# Mutating a minibinder against a bacterial DUF6922 domain-containing protein

Target sequence: MSTVIKNINGKEYAYIAYRSGRKVVQRYIGPVSSPATKARLEAIASQKAVPQEFSWLFWDTDPAKIDLKANGRYVIERVLETGGFEEFSWIQKVYPTRLIMETCEISRKVSPKSKNFWRVWFDEGAY

Starting binder, 63 residues: SIYKRFKALLRYAIENEDFTREEAYNFLYSMAKYLRENYSEDEAKSIEKKLYDVFESLLKKKQ

Predicted complex (target, then binder):
Amino acid sequence: MSTVIKNINGKEYAYIAYRSGRKVVQRYIGPVSSPATKARLEAIASQKAVPQEFSWLFWDTDPAKIDLKANGRYVIERVLETGGFEEFSWIQKVYPTRLIMETCEISRKVSPKSKNFWRVWFDEGAY
Amino acid sequence: SIYKRFKALLRYAIENEDFTREEAYNFLYSMAKYLRENYSEDEAKSIEKKLYDVFESLLKKKQ
């Protein structure tokens, strides 16, 4: 994933480039002069924001407003309840496995069916 | 191994009455994508084939 800056009529506009299957896709972030755009670019650079390929998980909010550190429980809960293995692999790179397991066990937002499914995964992985 | 872990998940999904066949198919698809992204083409294809064979075998037993 990378950021792309386009200069249009003397103004700079930020885009994010990422792989979607075999394609590289660009999505608009905003004008570089905007504080919101600058904050989003910094969050992407520091890996504190949801990658675009996983934004579909967060249909009930603007994914750009999700802070992976501050909103970690919410992110983990959504991945455990609705995500597949690509999404799960992503949060394992972001959060300690112990935190993911604890959230799975404790959270009332993760259904019993999802808890049982992920327990099989953890048990086979010696966790 | 990743094959053993994914096989256990497929077995749970198909043999546990809480998962529908469609839900199990969705996880198999996600497993395939995970394999293609994290393993060589040859390894991914080999593991995917084994998982598809397991999946089909388990579905026949549910009949």
């Amino acid at each position: 994933m990378s950021t792309v800056i386009k200069n249009i009529n003397g103004k700079e506009y930020a885009y994010i480039a990422y792989r979607s299957g075999r394609k590289v896709v660009q999505r608009y972030i905003g004008p570089v002069s905007s504080p919101a755009t600058k904050a989003r670019l910094e969050a992407i650079a520091s890996q504190k924001a949801v990658p675009q390929e996983f934004s579909w998980l967060f249909w009930d909010t603007d994914p750009a407003k999700i802070d992976l550190k501050a909103n970690g429980r919410y992110v983990i809960e959504r991945v455990l309840e609705t995500g597949g293995f690509e999404e799960f692999s992503w949060i394992q790179k972001v959060y300690p496995t112990r935190l993911i397991m604890e959230t799975c066990e404790i959270s009332r937002k993760v259904s019993p069916k999802s808890k049982n499914f992920w327990r099989v995964w953890f048990d086979e992985g010696a966790y | 191994s990743i094959y053993k872990r994914f096989k256990a998940l497929l077995r749970y999904a198909i043999e546990n009455e809480d998962f529908t066949r469609e839900e199990a198919y969705n996880f198999l698809y996600s497993m395939a994508k995970y394999l293609r992204e994290n393993y060589s083409e040859d390894e991914a294809k080999s593991i995917e084939k084994k998982l598809y064979d397991v999946f089909e075998s388990l579905l026949k037993k549910k009949q």

The site was a largely helical patch of the target, with Phe85, Phe117, Val120 and Trp121 forming a hydrophobic surface flanked by Glu86, Lys113 and Glu124. The binder met it with two helices and their connecting loop.

All structures and binding effects here were computed, not measured. Each trial mutated the template, meaning the best binder so far, and was compared with it.

## Trial 1: leucine in place of Phe6, lysine in place of Glu23

Phe6, in the first helix, packed on the target's Phe85 and Trp121. Glu23, in the second, formed a salt bridge with target Lys113. The pair was judged a predicted loss and dropped. No reliable pose emerged. Reduced aromatic packing or repulsion between the lysines could have been responsible.

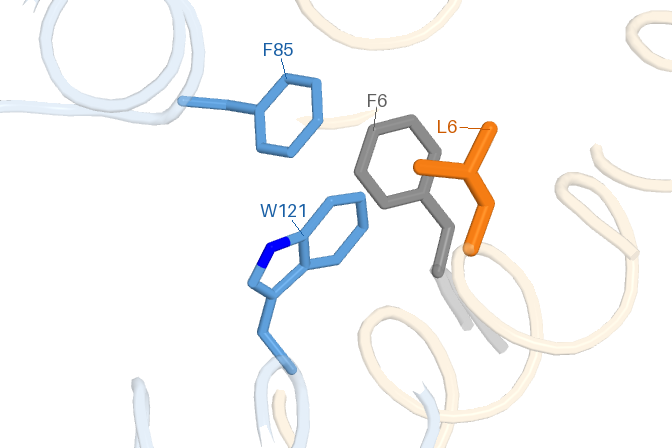
Leucine in place of Phe6 near target Phe85 and Trp121, with the old side chain gray, the new one orange and target residues blue. Dashes in these pictures mark polar contacts in a single prediction; the text goes by what most predictions agree on, which may be fewer bonds.

## Trial 2: aspartate in place of Asn38

Asn38, in the second helix, had no steady target contact. All told, the variant was predicted to bind about as before, and the template stayed. Aspartate also found no partner, which probably left its charge with little influence.

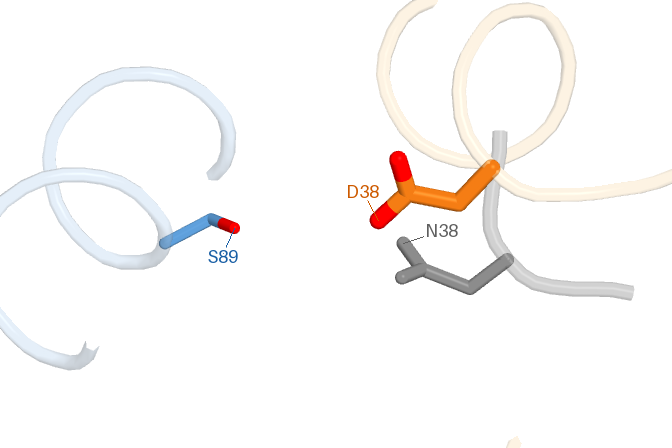
Aspartate in place of Asn38, with target Ser89.

## Trial 3: glutamate in place of Asp18, asparagine in place of Glu23

Loop residue Asp18 touched the target's Lys113 and hydrogen-bonded to it through the backbone, while Glu23 paired with its charge. The combination was predicted to reduce affinity and was discarded. Its placement was uncertain. Removing the salt bridge may have mattered, but neither mutation was tested alone.

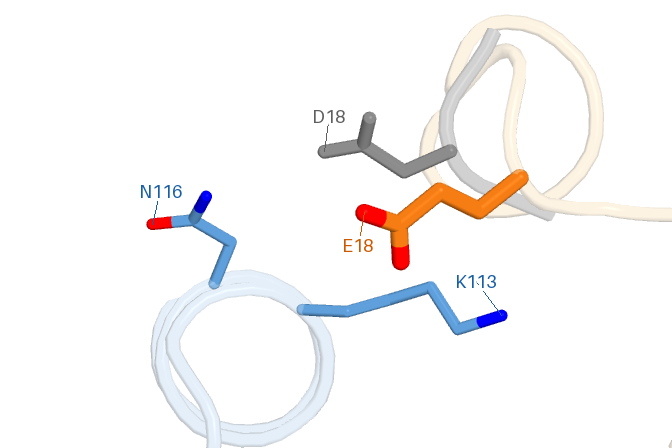
Glutamate in place of Asp18, overlaid on the earlier pose, with target Lys113 and Asn116.

## Trial 4: methionine in place of Phe19, lysine in place of Phe27

Phe19, in the loop, rested on the target's Lys113 and Phe117. Phe27, in the second helix, lay against target Gly84, Phe117 and Trp118. The computed verdict was reduced binding, leaving the template unchanged. The variant had no dependable pose, plausibly because two rings were lost and a charge was placed against a hydrophobic surface.

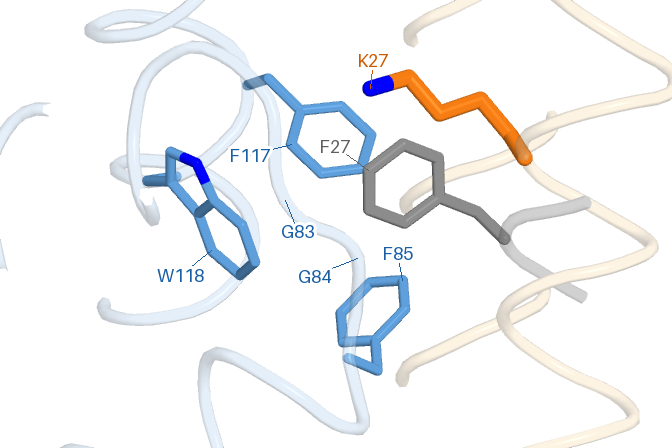
Lysine in place of Phe27, with target Gly83, Gly84, Phe85, Phe117 and Trp118.

## Trial 5: tyrosine in place of Phe19

This mutation added a hydroxyl to the ring lying on the target's Lys113 and Phe117. Predicted binding was stronger, and the variant became the template.

The pose shifted, and Tyr19 touched only Lys113. The binder also lost contacts from Tyr12 to target Phe117, Ser30 to the backbone of target Phe85, and Lys33 to target Glu86. A more polar ring may suit a spot beside lysine, but the contacts did not explain the gain.

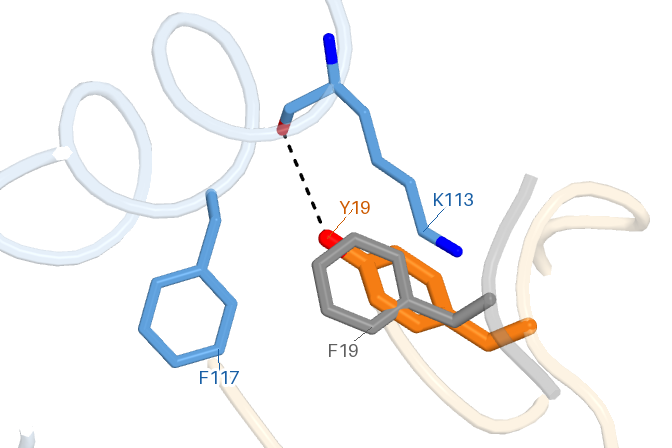
Tyrosine in place of Phe19, with target Lys113 and Phe117.

## Trial 6: methionine in place of Phe6

Phe6 still packed on the target's Phe85 and Trp121. The variant was predicted to bind much like the template and was not kept. Met6 reached only Phe85, but binder Tyr12 and Tyr19 regained target Phe117, and Phe27 met target Gly84, perhaps compensating.

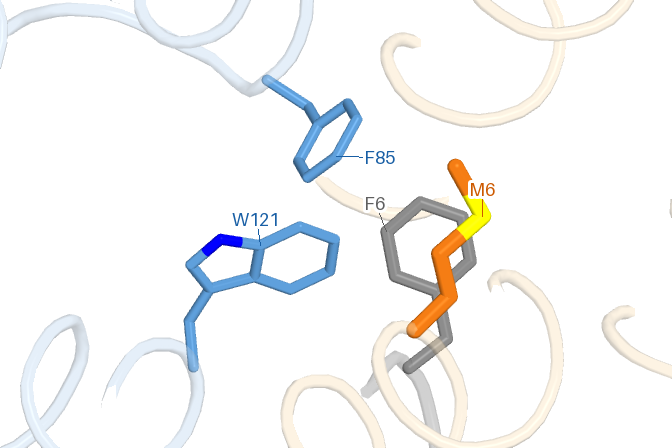
Methionine in place of Phe6, with target Phe85 and Trp121.

## Trial 7: aspartate in place of Asn38

In the current template, Asn38 hydrogen-bonded to the target's Glu86. This time the mutation registered as a predicted loss and was rejected. Asp38 held no steady contact, although binder Ser30 and Lys33 recovered their polar bonds. Replacing a hydrogen-bond donor with an acid probably suited the glutamate poorly.

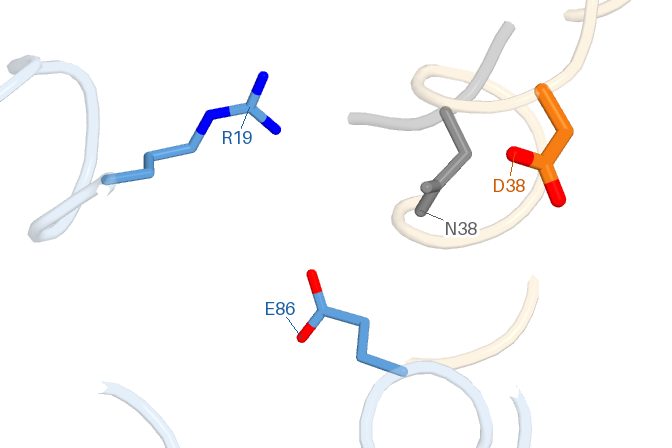
Aspartate in place of Asn38, with target Arg19 and Glu86.

## Trial 8: lysine in place of Ser1

Ser1, at the binder's amino terminus, had no lasting contact with the target. Overall, the variant was predicted to bind far more weakly and was dropped. Lysine made no steady contact either, so the interface offered no explanation.

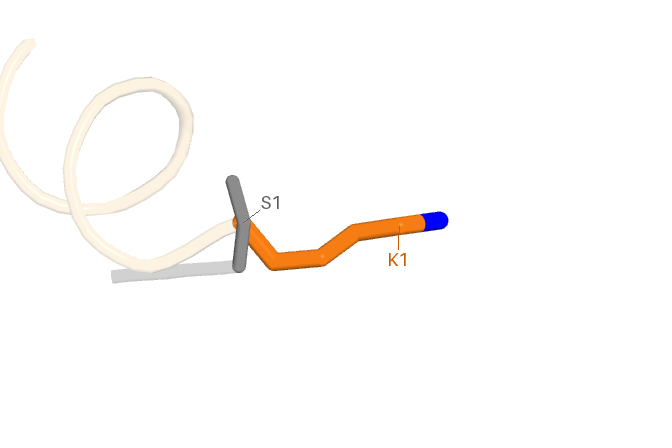
Lysine in place of Ser1, with no target residue close enough to draw.

## Trial 9: glutamate in place of Arg5, aspartate in place of Glu37

Arg5, in the first helix, packed on the target's Trp121 and Glu124. Glu37, in the second, sat near the like-charged target Glu86. The pair was classed as lowering predicted affinity, and the template stood.

Glu5 kept both contacts, Asp37 pressed against Glu86, and binder Tyr34 lost target Ser89. Each new acid faced a target acid, so repulsion was a likely cause, though their shares could not be separated.

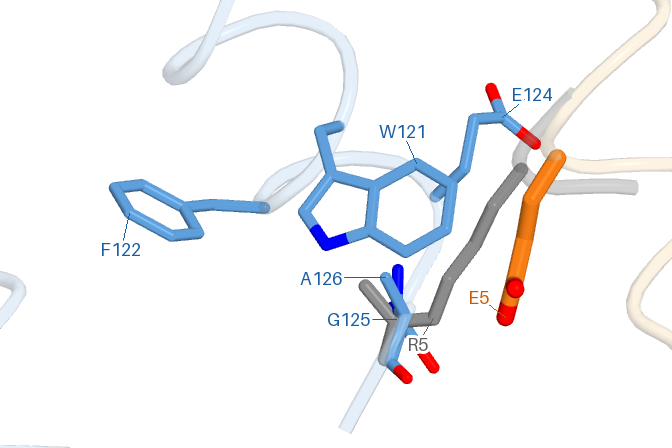
Glutamate in place of Arg5, with target Trp121, Phe122, Glu124, Gly125 and Ala126.

## Trial 10: arginine in place of Ser1

The template's terminal serine had no steady partner. The verdict was greatly reduced predicted binding, so serine stayed. Arg1 only grazed the target's Tyr127. Both long, positive side chains had fared badly here, for reasons the contacts did not reveal.

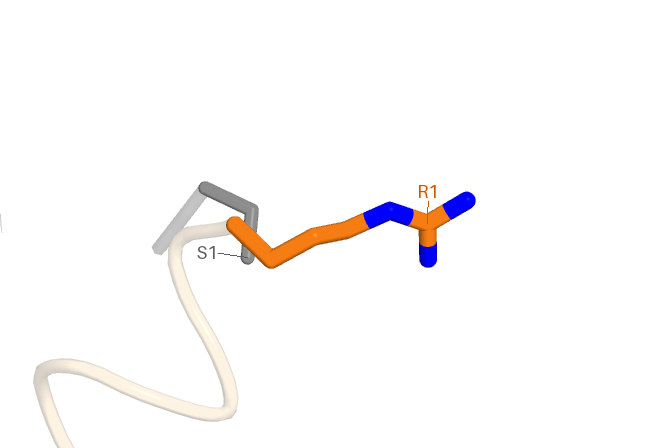
Arginine in place of Ser1, with no target residue near enough to show.

## Trial 11: lysine in place of Arg5, aspartate in place of Tyr19

Arg5 lay against the target's Trp121 and Glu124, and Tyr19 against its Lys113. Computed binding was far weaker than the template's, and neither mutation was retained.

Lys5 preserved the packing and hydrogen-bonded to the Trp121 backbone. Asp19 lost steady contact, and binder Asp18 and Glu23 lost their bonds to Lys113. That pattern pointed toward the missing loop ring, without isolating it.

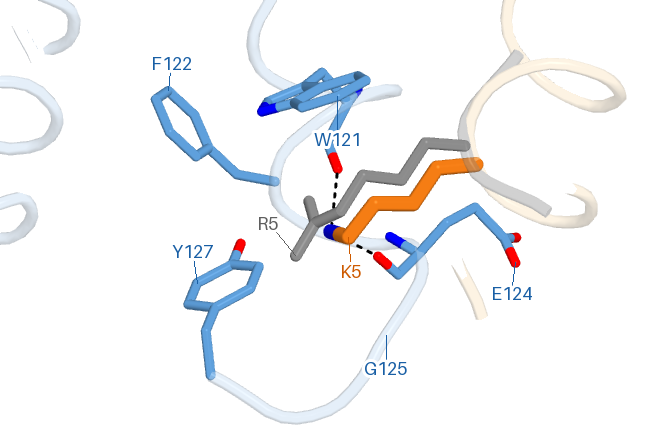
Lysine in place of Arg5, with target Trp121, Phe122, Glu124, Gly125 and Tyr127.

## Trial 12: glutamate in place of Leu9

Leu9, in the first helix, nestled among the target's Phe85, Phe117, Val120 and Trp121. The variant was a far weaker predicted binder and was discarded. No trustworthy pose was found, probably because burying a carboxylate among nonpolar groups costs it water without supplying a partner.

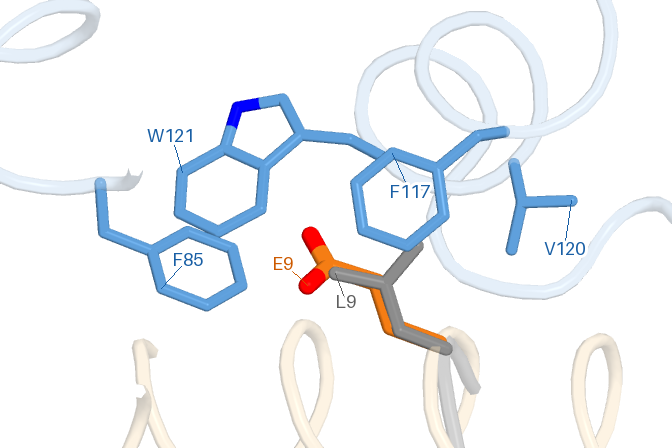
Glutamate in place of Leu9, overlaid on the earlier pose, with target Phe85, Phe117, Val120 and Trp121.

## Trial 13: tyrosine in place of Arg36

Arg36, in the second helix, made no steady target contact. The mutation came out neutral for predicted binding and was not adopted. Tyrosine likewise engaged nothing, consistent with a position outside the main interface.

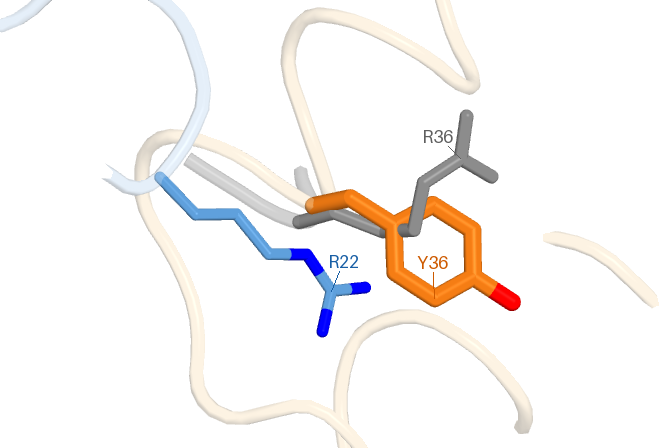
Tyrosine in place of Arg36, with target Arg22.

## Trial 14: isoleucine in place of Arg36

The same unengaged arginine was exchanged for a branched aliphatic residue. On balance, the variant was expected to bind more weakly, and arginine stayed. Ile36 brushed the target's Arg19 and Arg22, and binder Tyr12 regained target Phe117. Neither change accounted for the loss.

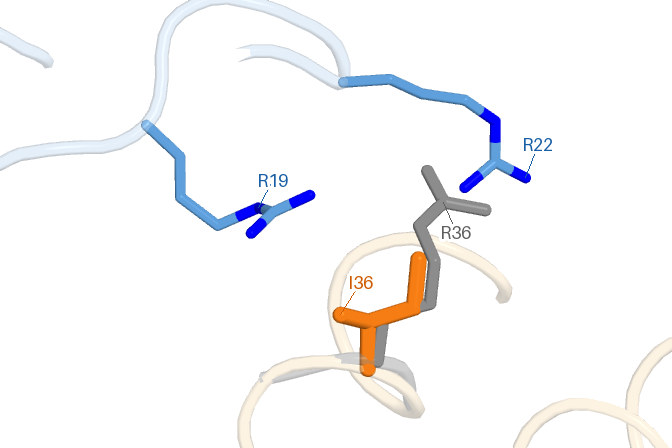
Isoleucine in place of Arg36, with the old binder overlaid on the new pose beside target Arg19 and Arg22.

## Trial 15: methionine in place of Leu9

Leu9 occupied the hollow lined by the target's Phe85, Phe117, Val120 and Trp121. The mutation was predicted to enhance affinity and entered the template.

Met9 kept those neighbors and also reached target Trp118. Binder Tyr12 and Tyr19 regained target Phe117, Phe27 met target Phe85, and Glu37 was no longer close to target Glu86. A longer, flexible side chain that remained nonpolar probably filled the hollow better.

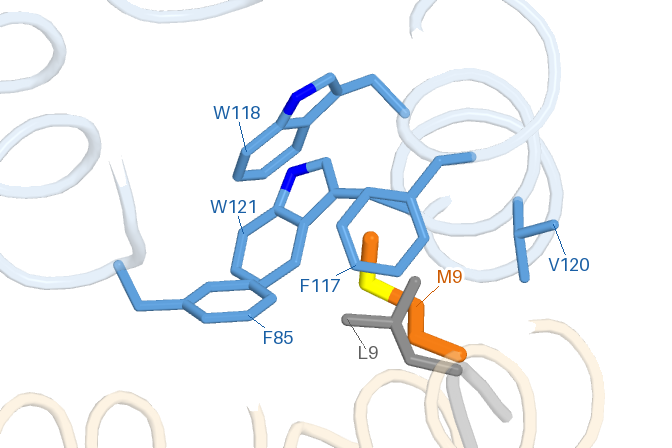
Methionine in place of Leu9, with target Phe85, Phe117, Trp118, Val120 and Trp121.

## Trial 16: serine in place of Tyr34, lysine in place of Glu37

Tyr34, in the second helix, now packed on the target's Phe85, Ser89 and Trp121 and hydrogen-bonded to its Gln92. Glu37 hydrogen-bonded to target Ser89 and formed a salt bridge with target Lys93. The computed verdict was improved binding, and both mutations were carried forward.

Ser34 lay against target Phe85 and Glu86, hydrogen-bonding to the Phe85 backbone. Lys37 formed salt bridges with target Glu53 and Glu86. Binder Lys4 also reached target Glu124, and Asn38 bonded to target Lys93. The smaller residue may have let the helix settle while lysine matched the acids, but neither could be credited alone.

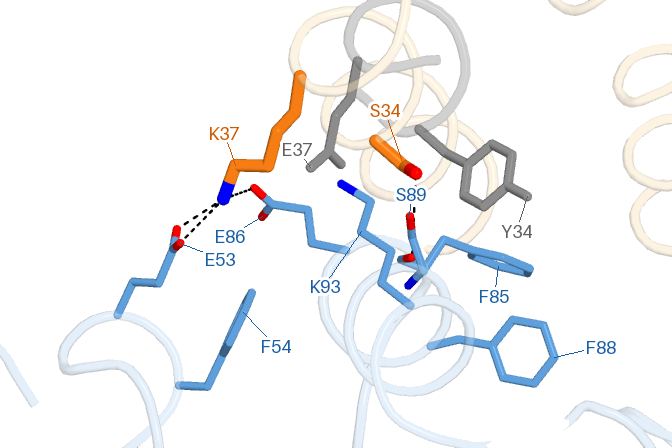
Serine in place of Tyr34 and lysine in place of Glu37, with target Glu53, Phe54, Phe85, Glu86, Phe88, Ser89 and Lys93.

## Trial 17: aspartate in place of Asn38

Asn38 now hydrogen-bonded to the target's Ser89 and Lys93. Predicted binding was on par with the template, which was retained. Asp38 kept the Ser89 bond and formed a salt bridge with Lys93, while binder Lys4 lost target Glu124. The acid seemed more tolerable facing lysine than it had been near glutamate.

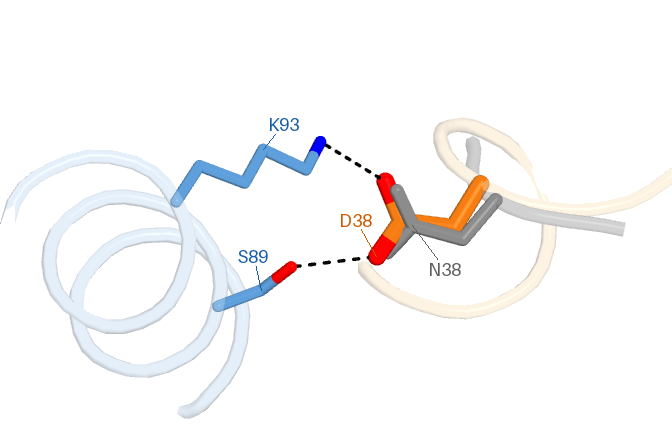
Aspartate in place of Asn38, with target Ser89 and Lys93.

## Trial 18: tryptophan in place of Met31

Met31, in the second helix, packed on the target's Phe85. The variant was a much weaker binder in the prediction and was rejected. Trp31 still touched Phe85, but binder Met9, Phe27 and Ser30 all lost their packing on it, suggesting that the bulky indole crowded them out.

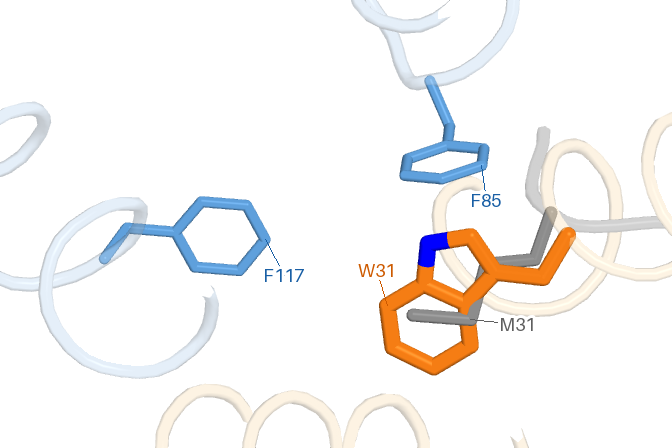
Tryptophan in place of Met31, with target Phe85 and Phe117.

## The resulting design

The best design came from trial 16 and carried Met9, Tyr19, Ser34 and Lys37. Its interface was modelled confidently, and its predicted binding was far better than the starting binder's.

Final sequence: SIYKRFKAMLRYAIENEDYTREEAYNFLYSMAKSLRKNYSEDEAKSIEKKLYDVFESLLKKKQ

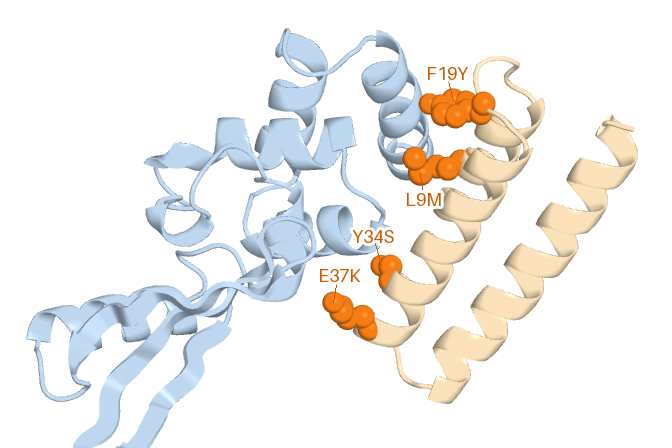
The final complex, with the target pale blue, the binder pale orange and the mutated side chains as orange spheres.

## What this target wants from a binder

The predictions favored a nonpolar core, with binder Phe6, Met9, Tyr12, Phe27 and Met31 covering the target's Phe85, Phe117, Trp118, Val120 and Trp121. Methionine was preferred at binder position 9 and tolerated at 6. At 19, they favored an aromatic ring beside target Lys113, with tyrosine ahead of phenylalanine.

Around that core, they favored complementary polar groups: binder Arg5 near target Glu124, Lys33 near target Glu86, and a small Ser34 combined with Lys37 facing target Glu53 and Glu86. Binder position 38 accepted either amide or acid when it faced target Lys93.

They disfavored an acid at position 9, tryptophan at 31, acids facing target glutamates, and paired mutations that removed the ring at 19 or the acid at 23. Lysine or arginine at position 1 and isoleucine at 36 also lowered predicted binding, although the contacts did not show why.